# A two-helix minibinder against a Clostridium cytochrome b5 heme-binding domain-containing protein

The binder covers a helical surface of this Clostridium protein, where leucine, isoleucine and tyrosine side chains lie among charged ones. All structures and binding outcomes here are computational estimates, and none has been measured.

Target sequence: MLRRSDCTYSEAYIPQIKKARLSEMENVYRYRNILTGLTDKYYRDMMLEALTDCIIHLSKYDYILYLNLERNLSNRKNLRQVKEFTIEELSRYDGSNGNPAYVAVNGVVYDLSSEASWGGGTHFGLTAGMDLTLHFEKCHSTPPILSKLPKVGILKS

Starting binder: MKSRKEMIEKLFEKLDIFEEAEKKYYEEGDDDDDEDREEALIKFFKIMMKATEKLIKIIKELKGQDD

This is the structural model for those sequences.
Amino acid sequence: MLRRSDCTYSEAYIPQIKKARLSEMENVYRYRNILTGLTDKYYRDMMLEALTDCIIHLSKYDYILYLNLERNLSNRKNLRQVKEFTIEELSRYDGSNGNPAYVAVNGVVYDLSSEASWGGGTHFGLTAGMDLTLHFEKCHSTPPILSKLPKVGILKS
Amino acid sequence: MKSRKEMIEKLFEKLDIFEEAEKKYYEEGDDDDDEDREEALIKFFKIMMKATEKLIKIIKELKGQDD
């Protein structure tokens, strides 16, 4: 797992897992071909052990990739059940005049209304009612506070 | 218990299925946010993890045989 100081910690790690998985699949093909011609029990058992190691590594990579896909898909389905926002609708929730304060990041809309640091709909020059995806991509970070905020919907693309 | 020859043939049969499943379902696409594709990949990884468990059991039985 990459350090959280990197802006895209989990997504950068997944491509490395995919590459390692492809390498192990190539090893499975290689060991299978070697085993096809082996009749000697000693060398066959050595190759079967090597194949076992590849299969165990593949199982670990597949589990990681499975968890990542299932989490991402579940998050998107749950948020669609709540509400889809247009960019125009989002702009109304700017935290002013008693309105809720919402922001969008990577297609997810968060409720900032109860955060004291965002009182009045602004924080360090950032404004509620906006899609802040590009702002956070420039710094290569998603603020940890987002994981604590209520999610109220998705941003309609 | 099956003979050693039958277990080796079973191992290769399972490896063929494992390799064909991997080829069919795990594709190099640049659109990973397609929900239908993601659901297919989830099913694929479930199938592959189950197949991995069976392969390990077969290999363990084979390593104990002399013929």
């Amino acid at each position: 797992m990459l350090r959280r100081s990197d802006c895209t910690y989990s997504e950068a790690y997944i491509p490395q897992i995919k590459k390692a998985r492809l390498s192990e699949m190539e090893n499975v093909y290689r060991y299978r071909n070697i085993l096809t011609g082996l009749t000697d029990k000693y060398y066959r058992d050595m190759m079967l052990e090597a194949l076992t190691d590849c299969i165990i590594h593949l199982s670990k990579y597949d589990y990681i990739l499975y968890l990542n896909l299932e989490r991402n898909l579940s998050n998107r389905k749950n948020l669609r059940q709540v509400k889809e926002f247009t960019i125009e609708e989002l702009s109304r929730y700017d935290g002013s005049n008693g309105n809720p304060a919402y922001v969008a990041v990577n297609g997810v809309v968060y409720d900032l209304s109860s955060e004291a640091s965002w009182g009045g709909g602004t924080h360090f020059g950032l404004t509620a009612g906006m899609d802040l995806t590009l702002h956070f991509e420039k710094c290569h970070s998603t603020p940890p506070i987002l994981s604590k905020l209520p999610k109220v919907g998705i941003l309609k693309s | 218990m099956k003979s050693r020859k039958e277990m080796i043939e079973k191992l290769f049969e399972k490896l063929d299925i494992f390799e064909e499943a991997e080829k069919k379902y795990y594709e190099e696409g640049d659109d990973d946010d397609d929900e239908d594709r993601e659901e297919a990949l989830i099913k694929f990884f479930k199938i592959m993890m189950k197949a991995t468990e069976k392969l390990i059991k077969i290999i363990k039985e084979l390593k104990g045989q002399d013929d």

Mutations are always in the binder, and the contact partners named are the target's. Each trial modifies the running best, initially the starting binder, and is compared with it.

## Helix 1 and the charged contacts of helix 2

Trial 1. In helix 1, Leu15 touches target Arg32, Phe18 touches Met25 and Leu58, and Glu19 touches Tyr29. What does p.Leu15Asp/p.Phe18Leu/p.Glu19Met do?

Prediction: A weaker binder is expected. Met19 still meets Tyr29, but Asp15 only grazes it and Leu18 has no steady partner. Lost nonpolar contact is a likely cause.

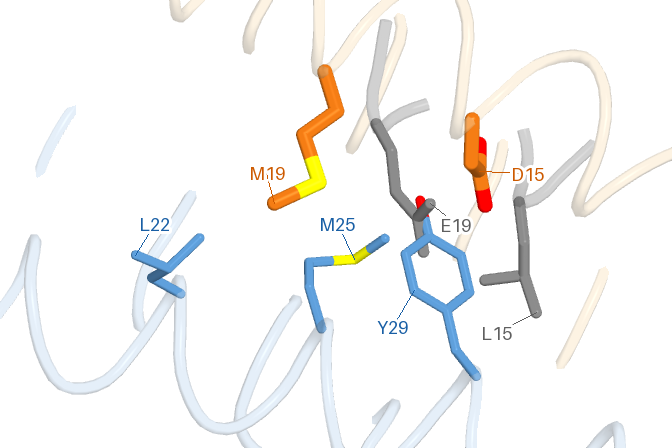
Mutations p.Glu19Met and p.Leu15Asp near target Leu22, Met25 and Tyr29, with the old binder overlaid on the new pose (old side chains gray, new orange, target blue). Throughout, dashed lines are the polar contacts of just the one model drawn; the text counts only contacts that most of the models share.

Trial 2. Leu15 rests against target Arg32, while Glu35 in helix 2 touches Leu73 and forms salt bridges with Arg76 and Arg80. How does p.Leu15Asn/p.Glu35His fare?

Prediction: The predicted loss is large, and the binder cannot be placed reliably. Removing the acid beside the target's arginines may contribute.

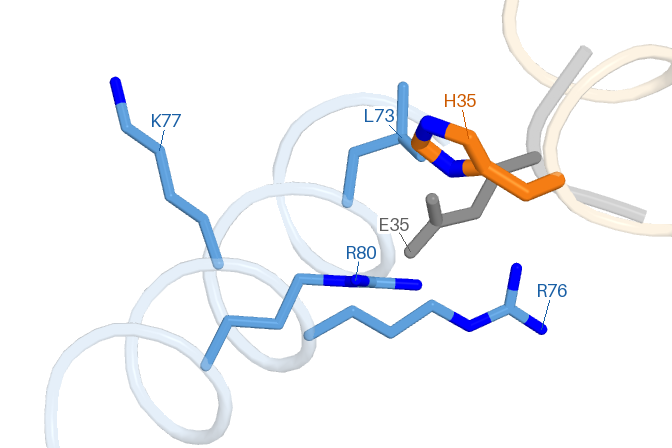
Mutation p.Glu35His with target Leu73, Arg76, Lys77 and Arg80.

Trial 3. Leu11 in helix 1 grazes target Leu48, Glu35 pairs with Arg76 and Arg80, and Lys63 in the tail touches Leu48 and pairs with Glu49. What follows from p.Leu11Ile/p.Glu35Ala/p.Lys63Phe?

Prediction: The combination is predicted to be harmful. Ile11 and Ala35 make only faint contact, and Phe63 lies against Asp45, Leu48 and Glu49. Its ring probably cannot compensate for the lost salt bridges.

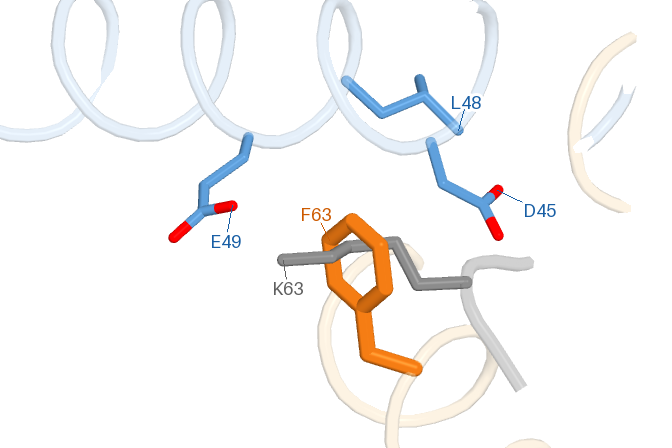
Mutation p.Lys63Phe with target Asp45, Leu48 and Glu49.

Trial 4. Leu11 skims target Leu48, and in helix 2, Lys46 touches Tyr66 and Leu55 touches Ile55. What about p.Leu11Phe/p.Lys46Arg/p.Leu55Asn?

Prediction: This gives a predicted loss. Phe11 reaches Leu51 and Ile55, and Arg46 adds a salt bridge to Glu70. However, Asn55 hardly meets Ile55 and helix 1 sheds contacts elsewhere, which may outweigh those additions.

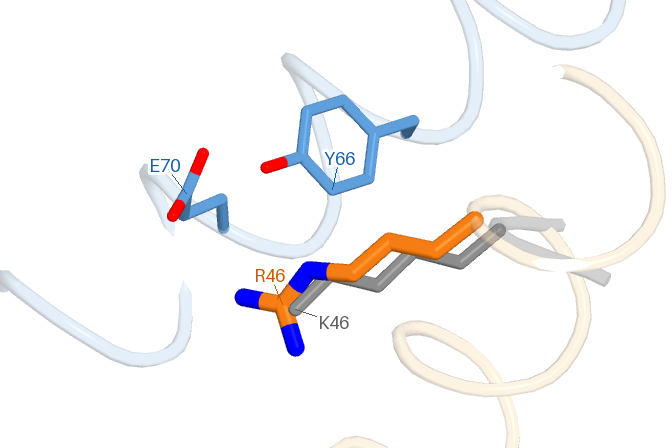
Mutation p.Lys46Arg with target Tyr66 and Glu70.

## The middle of helix 2 and its surroundings

Trial 5. Leu15 touches target Arg32, Asp32 in the connecting loop has no steady partner, and Phe45 in helix 2 lies against Asp62, Leu65, Tyr66 and Leu69. What does p.Leu15Asp/p.Asp32Glu/p.Phe45Asn do?

Prediction: A much weaker binder is expected, with no trustworthy placement. A small amide probably covers the ring's largely nonpolar patch poorly, though Asp15 could also be responsible.

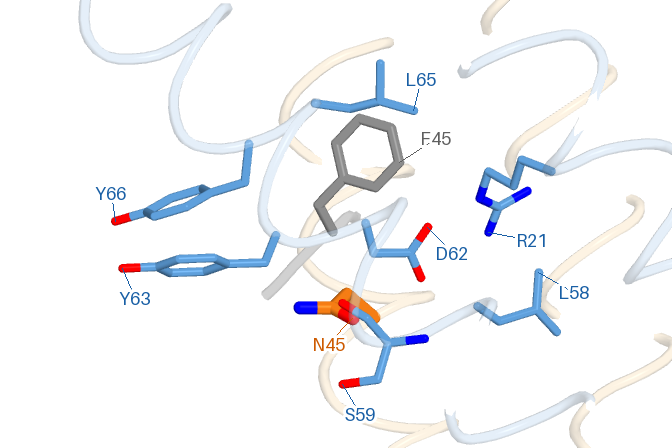
Mutation p.Phe45Asn overlaid on the earlier pose, near target Asp62, Leu65 and Tyr66.

Trial 6. Glu28 in helix 1 has no regular partner, and Ile56 in helix 2 touches target Ile55. How does p.Glu28Pro/p.Ile56Met fare?

Prediction: The pair is predicted to be harmless, and is not kept. Pro28 meets Leu22, and Met56 spreads over Thr52, Ile55 and Ile56, without evident benefit.

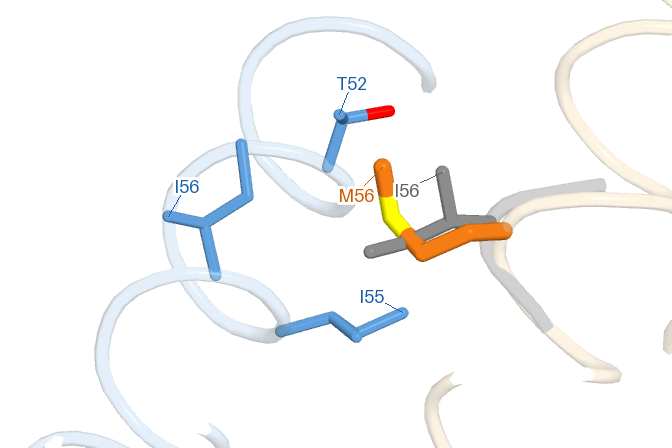
Mutation p.Ile56Met with target Thr52, Ile55 and Ile56.

Trial 7. In helix 2, Asp34 makes no lasting contact and Thr52 touches target Ile55 and Ser59. What follows from p.Asp34Ser/p.Thr52Tyr?

Prediction: There is a predicted gain, and both mutations enter the running best. Tyr52 covers Ile55, Leu58, Ser59 and Asp62 and hydrogen-bonds to Asp62, while binder Phe18 leaves Leu58. Ser34 still lacks a partner, so the tyrosine is the likelier contributor, its ring suiting the nonpolar residues and its hydroxyl the acid.

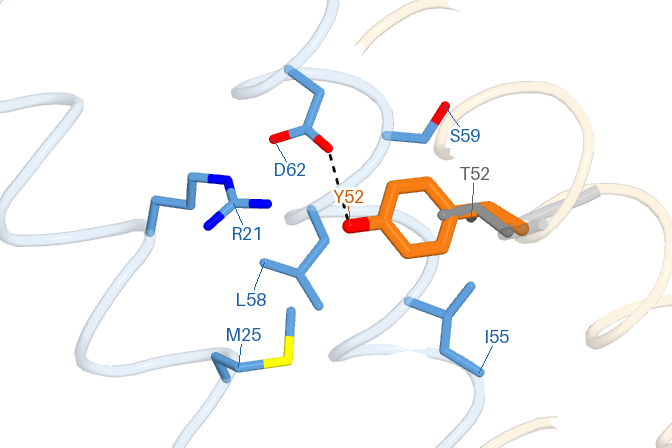
Mutation p.Thr52Tyr with target Ile55, Leu58, Ser59 and Asp62.

Trial 8. Leu15 and Glu19 start out against target Arg32 and Tyr29, respectively, and Glu38 in helix 2 touches Leu69 and pairs with Arg76. What about p.Leu15Asp/p.Glu19Asp/p.Glu38Arg?

Prediction: The set is predicted to be very harmful. Asp15 has no steady partner, Asp19 only brushes Tyr29, and Arg38 puts positive charge beside Arg76. Repulsion probably compounds the lost contacts.

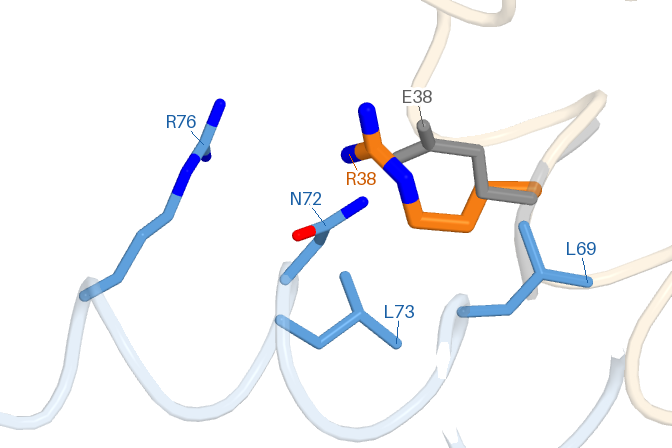
Mutation p.Glu38Arg with target Leu69, Asn72, Leu73 and Arg76.

Trial 9. Leu11 grazes target Leu48 and Leu51, while Ile59, late in helix 2, rests on both. What does p.Leu11Phe/p.Ile59Leu do?

Prediction: A stronger binder is expected, and it becomes the running best. Phe11 meets Ile55, and Leu59 meets Leu51 and Thr52. The pose shifts, bringing binder Phe12 onto Val28 and Tyr29 and binder Leu15 onto Met25. Better nonpolar fit is plausible, but Phe11 also featured in trial 4's predicted loss, so context seems to matter.

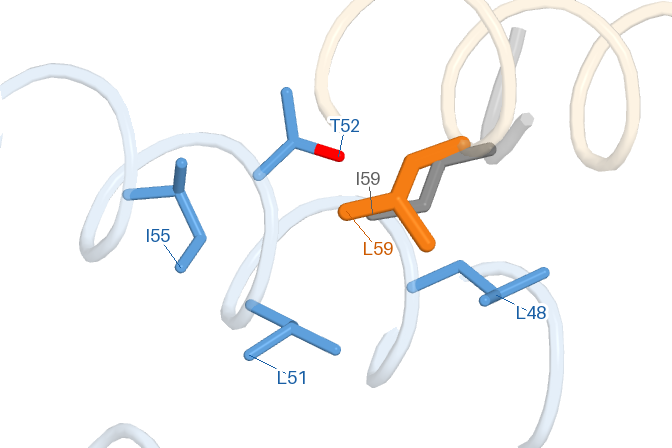
Mutation p.Ile59Leu with target Leu48, Leu51, Thr52 and Ile55.

Trial 10. Phe45 covers target Asp62, Leu65, Tyr66 and Leu69, Tyr52 hydrogen-bonds to Asp62, and Ile56 touches Ile55 and Ile56. How does p.Phe45Tyr/p.Tyr52Phe/p.Ile56Met fare?

Prediction: A large loss is predicted. All three keep their neighbors, but Phe52 cannot make the hydrogen bond. Since Met56 appeared tolerated in trial 6, suspicion falls on the hydroxyl removed at 52 or the one added at 45.

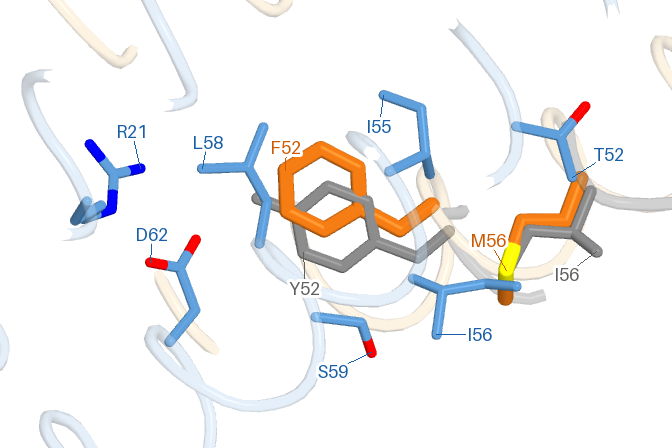
Mutations p.Tyr52Phe and p.Ile56Met with target Ile55, Ile56, Leu58, Ser59 and Asp62.

## Across both helices and the tail

Trial 11. Ile42 in helix 2 touches target Tyr66, Leu69, Glu70 and Leu73, while Lys63 now only skims Asp45, Leu48 and Glu49. What follows from p.Ile42Val/p.Lys63Gln?

Prediction: Predicted binding is about unchanged, and the running best stays. Val42 retains only Tyr66 and Leu69, while Gln63 touches Leu48 and Glu49 and hydrogen-bonds to Thr52. The effects may be small or may cancel.

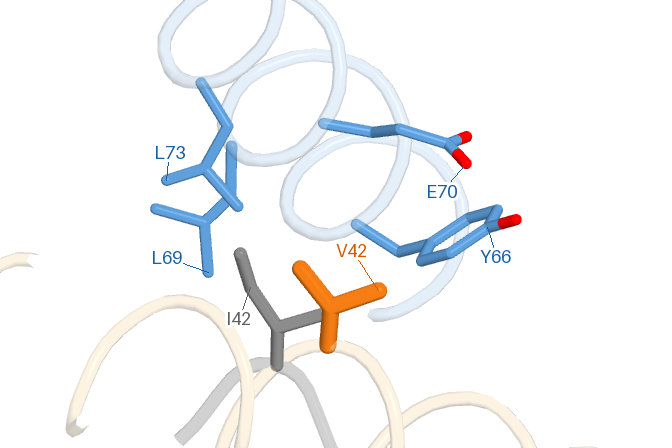
Mutation p.Ile42Val with target Tyr66, Leu69, Glu70 and Leu73.

Trial 12. In helix 1, Phe12 lies against target Val28, Tyr29 and Arg32, and Tyr26 touches Lys18. What about p.Phe12Gln/p.Tyr26Phe?

Prediction: The variant is expected to be a far weaker binder. Gln12 keeps only Arg32, Phe26 moves to Arg21, and binder Glu19 loses its salt bridge with Arg21. The missing ring at 12 probably leaves nonpolar surface uncovered.

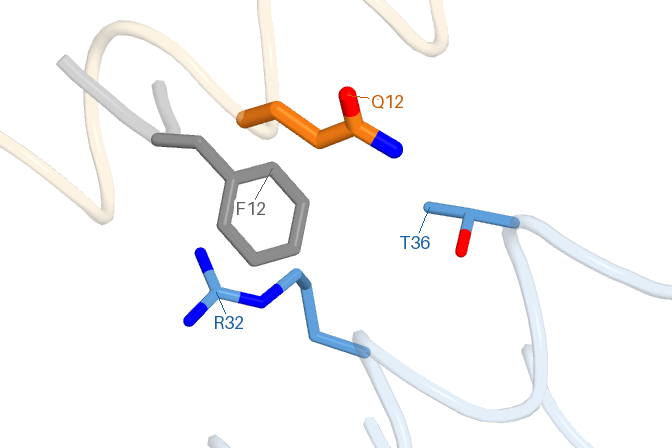
Mutation p.Phe12Gln near target Arg32 and Thr36, with the old binder overlaid on the new pose.

Trial 13. Glu38 touches target Leu69 and pairs with Arg76, Phe45 covers Asp62, Leu65, Tyr66 and Leu69, and Asp66 in the tail has no steady partner. What does p.Glu38Ile/p.Phe45Leu/p.Asp66Asn do?

Prediction: The set is predicted to be harmless, and is not carried forward. Leu45 gives up Leu65 and Leu69, Ile38 touches Leu69, Leu73 and Arg76, and Asn66 meets Lys41. The new contacts may offset the lost ring and salt bridge.

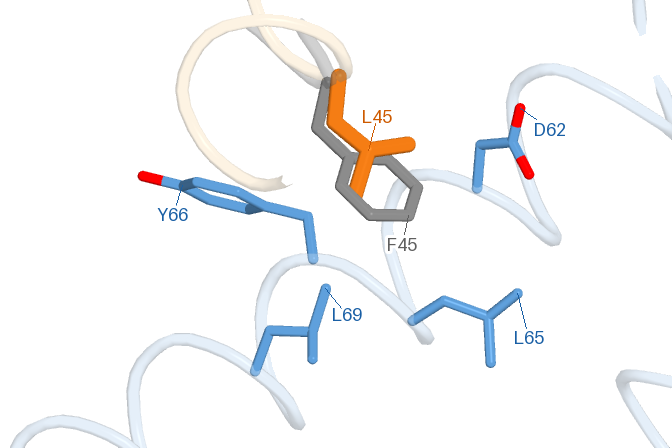
Mutation p.Phe45Leu with target Asp62, Leu65, Tyr66 and Leu69.

Trial 14. Phe18 now touches target Asp62, as does Phe45, which also covers Leu65, Tyr66 and Leu69. How does p.Phe18Asn/p.Phe45Ile fare?

Prediction: The result is a large predicted loss. Asn18 has no lasting partner, and Ile45 reaches neither leucine. Removing both rings probably hollows out this part of the interface.

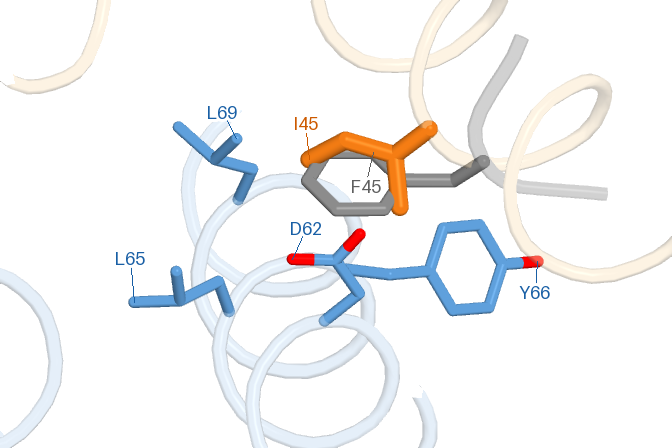
Mutation p.Phe45Ile with target Asp62, Leu65, Tyr66 and Leu69.

Trial 15. Glu39 in helix 2 touches target Leu73 and pairs with Lys77, while Gln65 in the tail brushes Arg44. What follows from p.Glu39Arg/p.Gln65Leu?

Prediction: No real change is expected, and neither mutation is kept. Arg39 retains Leu73 but loses the salt bridge, and the backbone of Leu65 hydrogen-bonds to Arg44. The Lys77 pairing may be dispensable.

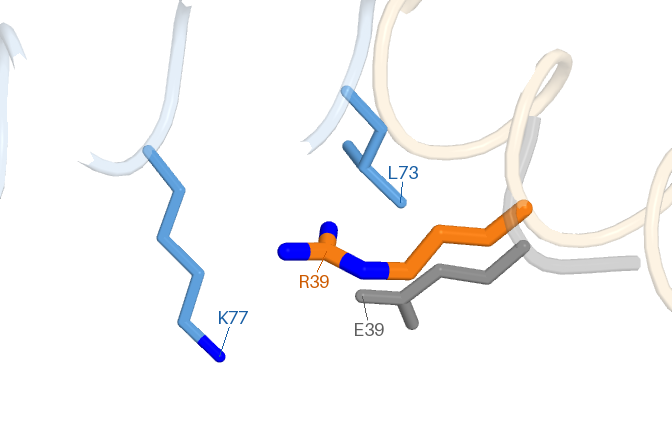
Mutation p.Glu39Arg with target Leu73 and Lys77.

Trial 16. Glu22 in helix 1 pairs with target Arg21 but sits near the like-charged Asp62, and Glu38 touches Leu69 and pairs with Arg76. What about p.Glu22Asp/p.Glu38Phe?

Prediction: These are predicted to be harmful together. Asp22 makes no steady contact, while Phe38 spreads over Leu69, Asn72, Leu73 and Arg76. Its wider coverage apparently fails to make up for the lost salt bridges.

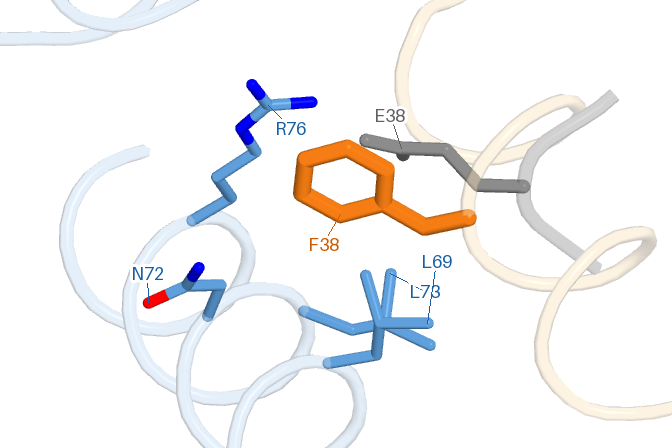
Mutation p.Glu38Phe near target Leu69, Asn72, Leu73 and Arg76, with the old binder overlaid on the new pose.

Trial 17. Leu15 touches target Met25 and Tyr29, Glu22 pairs with Arg21 near Asp62, and Glu35 touches Leu73 and Lys77 and pairs with Arg80. What does p.Leu15Gln/p.Glu22Tyr/p.Glu35Asp do?

Prediction: A gain is predicted, and all three join the running best. Gln15 keeps Met25, Tyr22 lies against Arg21 and Leu65, and Asp35 pairs with both Arg76 and Arg80. Relieved repulsion near Asp62 and better charge pairing may both help, though neither is tested alone.

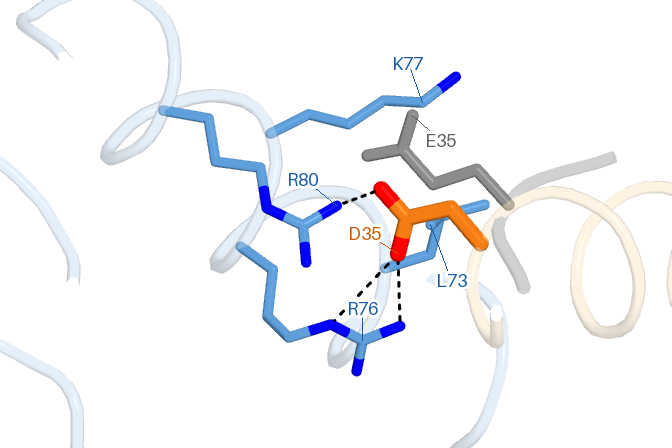
Mutation p.Glu35Asp with target Leu73, Arg76, Lys77 and Arg80.

Trial 18. Ile8 in helix 1 has no regular partner, Phe45 covers target Asp62, Leu65, Tyr66 and Leu69, and Asp66 skims Lys41 and Arg44. How does p.Ile8Phe/p.Phe45Leu/p.Asp66Asn fare?

Prediction: A weaker binder is expected. Phe8 reaches Arg32 and Leu51, Asn66 grazes Lys41, and Leu45 again loses both leucines. Unlike trial 13, there is no Ile38 that might compensate, though Phe8 could also be at fault.

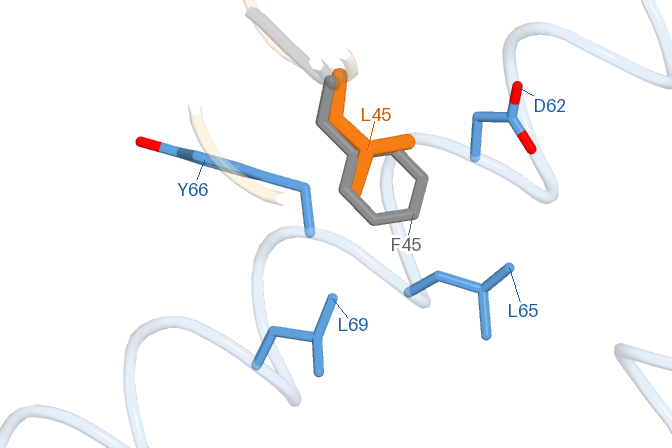
Mutation p.Phe45Leu with target Asp62, Leu65, Tyr66 and Leu69.

## The whole interface

The best design comes from trial 17 and carries p.Leu11Phe/p.Leu15Gln/p.Glu22Tyr/p.Asp34Ser/p.Glu35Asp/p.Thr52Tyr/p.Ile59Leu. It is expected to be a much stronger binder than the start, and its interface is modelled with confidence.

Final binder: MKSRKEMIEKFFEKQDIFEEAYKKYYEEGDDDDSDDREEALIKFFKIMMKAYEKLIKILKELKGQDD

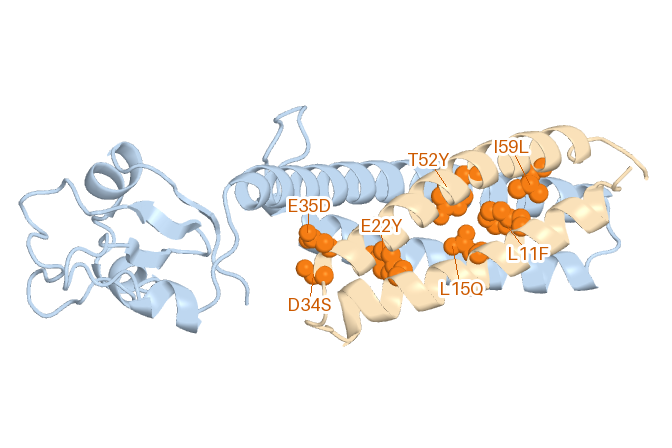
The final complex, with the target pale blue, the binder pale orange and side chains that differ from the start as orange spheres.

Because mutations come in groups, preferences at single positions remain inferences. The predictions favor aromatic binder residues over the target's nonpolar patches: Phe45 on Leu65, Tyr66 and Leu69, Phe12 on Val28 and Arg32, and Tyr52 on Ile55 and Leu58, with its hydroxyl reaching Asp62. Binder Phe11 and Leu59 extend this coverage toward target Leu51, and Tyr22 suits the surface of Arg21 and Leu65.

Near target Arg76 and Arg80, the predictions favor an acid at binder position 35, with glutamate at 38, where isoleucine also seems tolerated. Positions 39, 42 and 56 appear more forgiving. They disfavor arginine at 38, aspartate or asparagine at 15 (where leucine and glutamine both serve), and giving up the phenylalanines at 12, 18 and 45.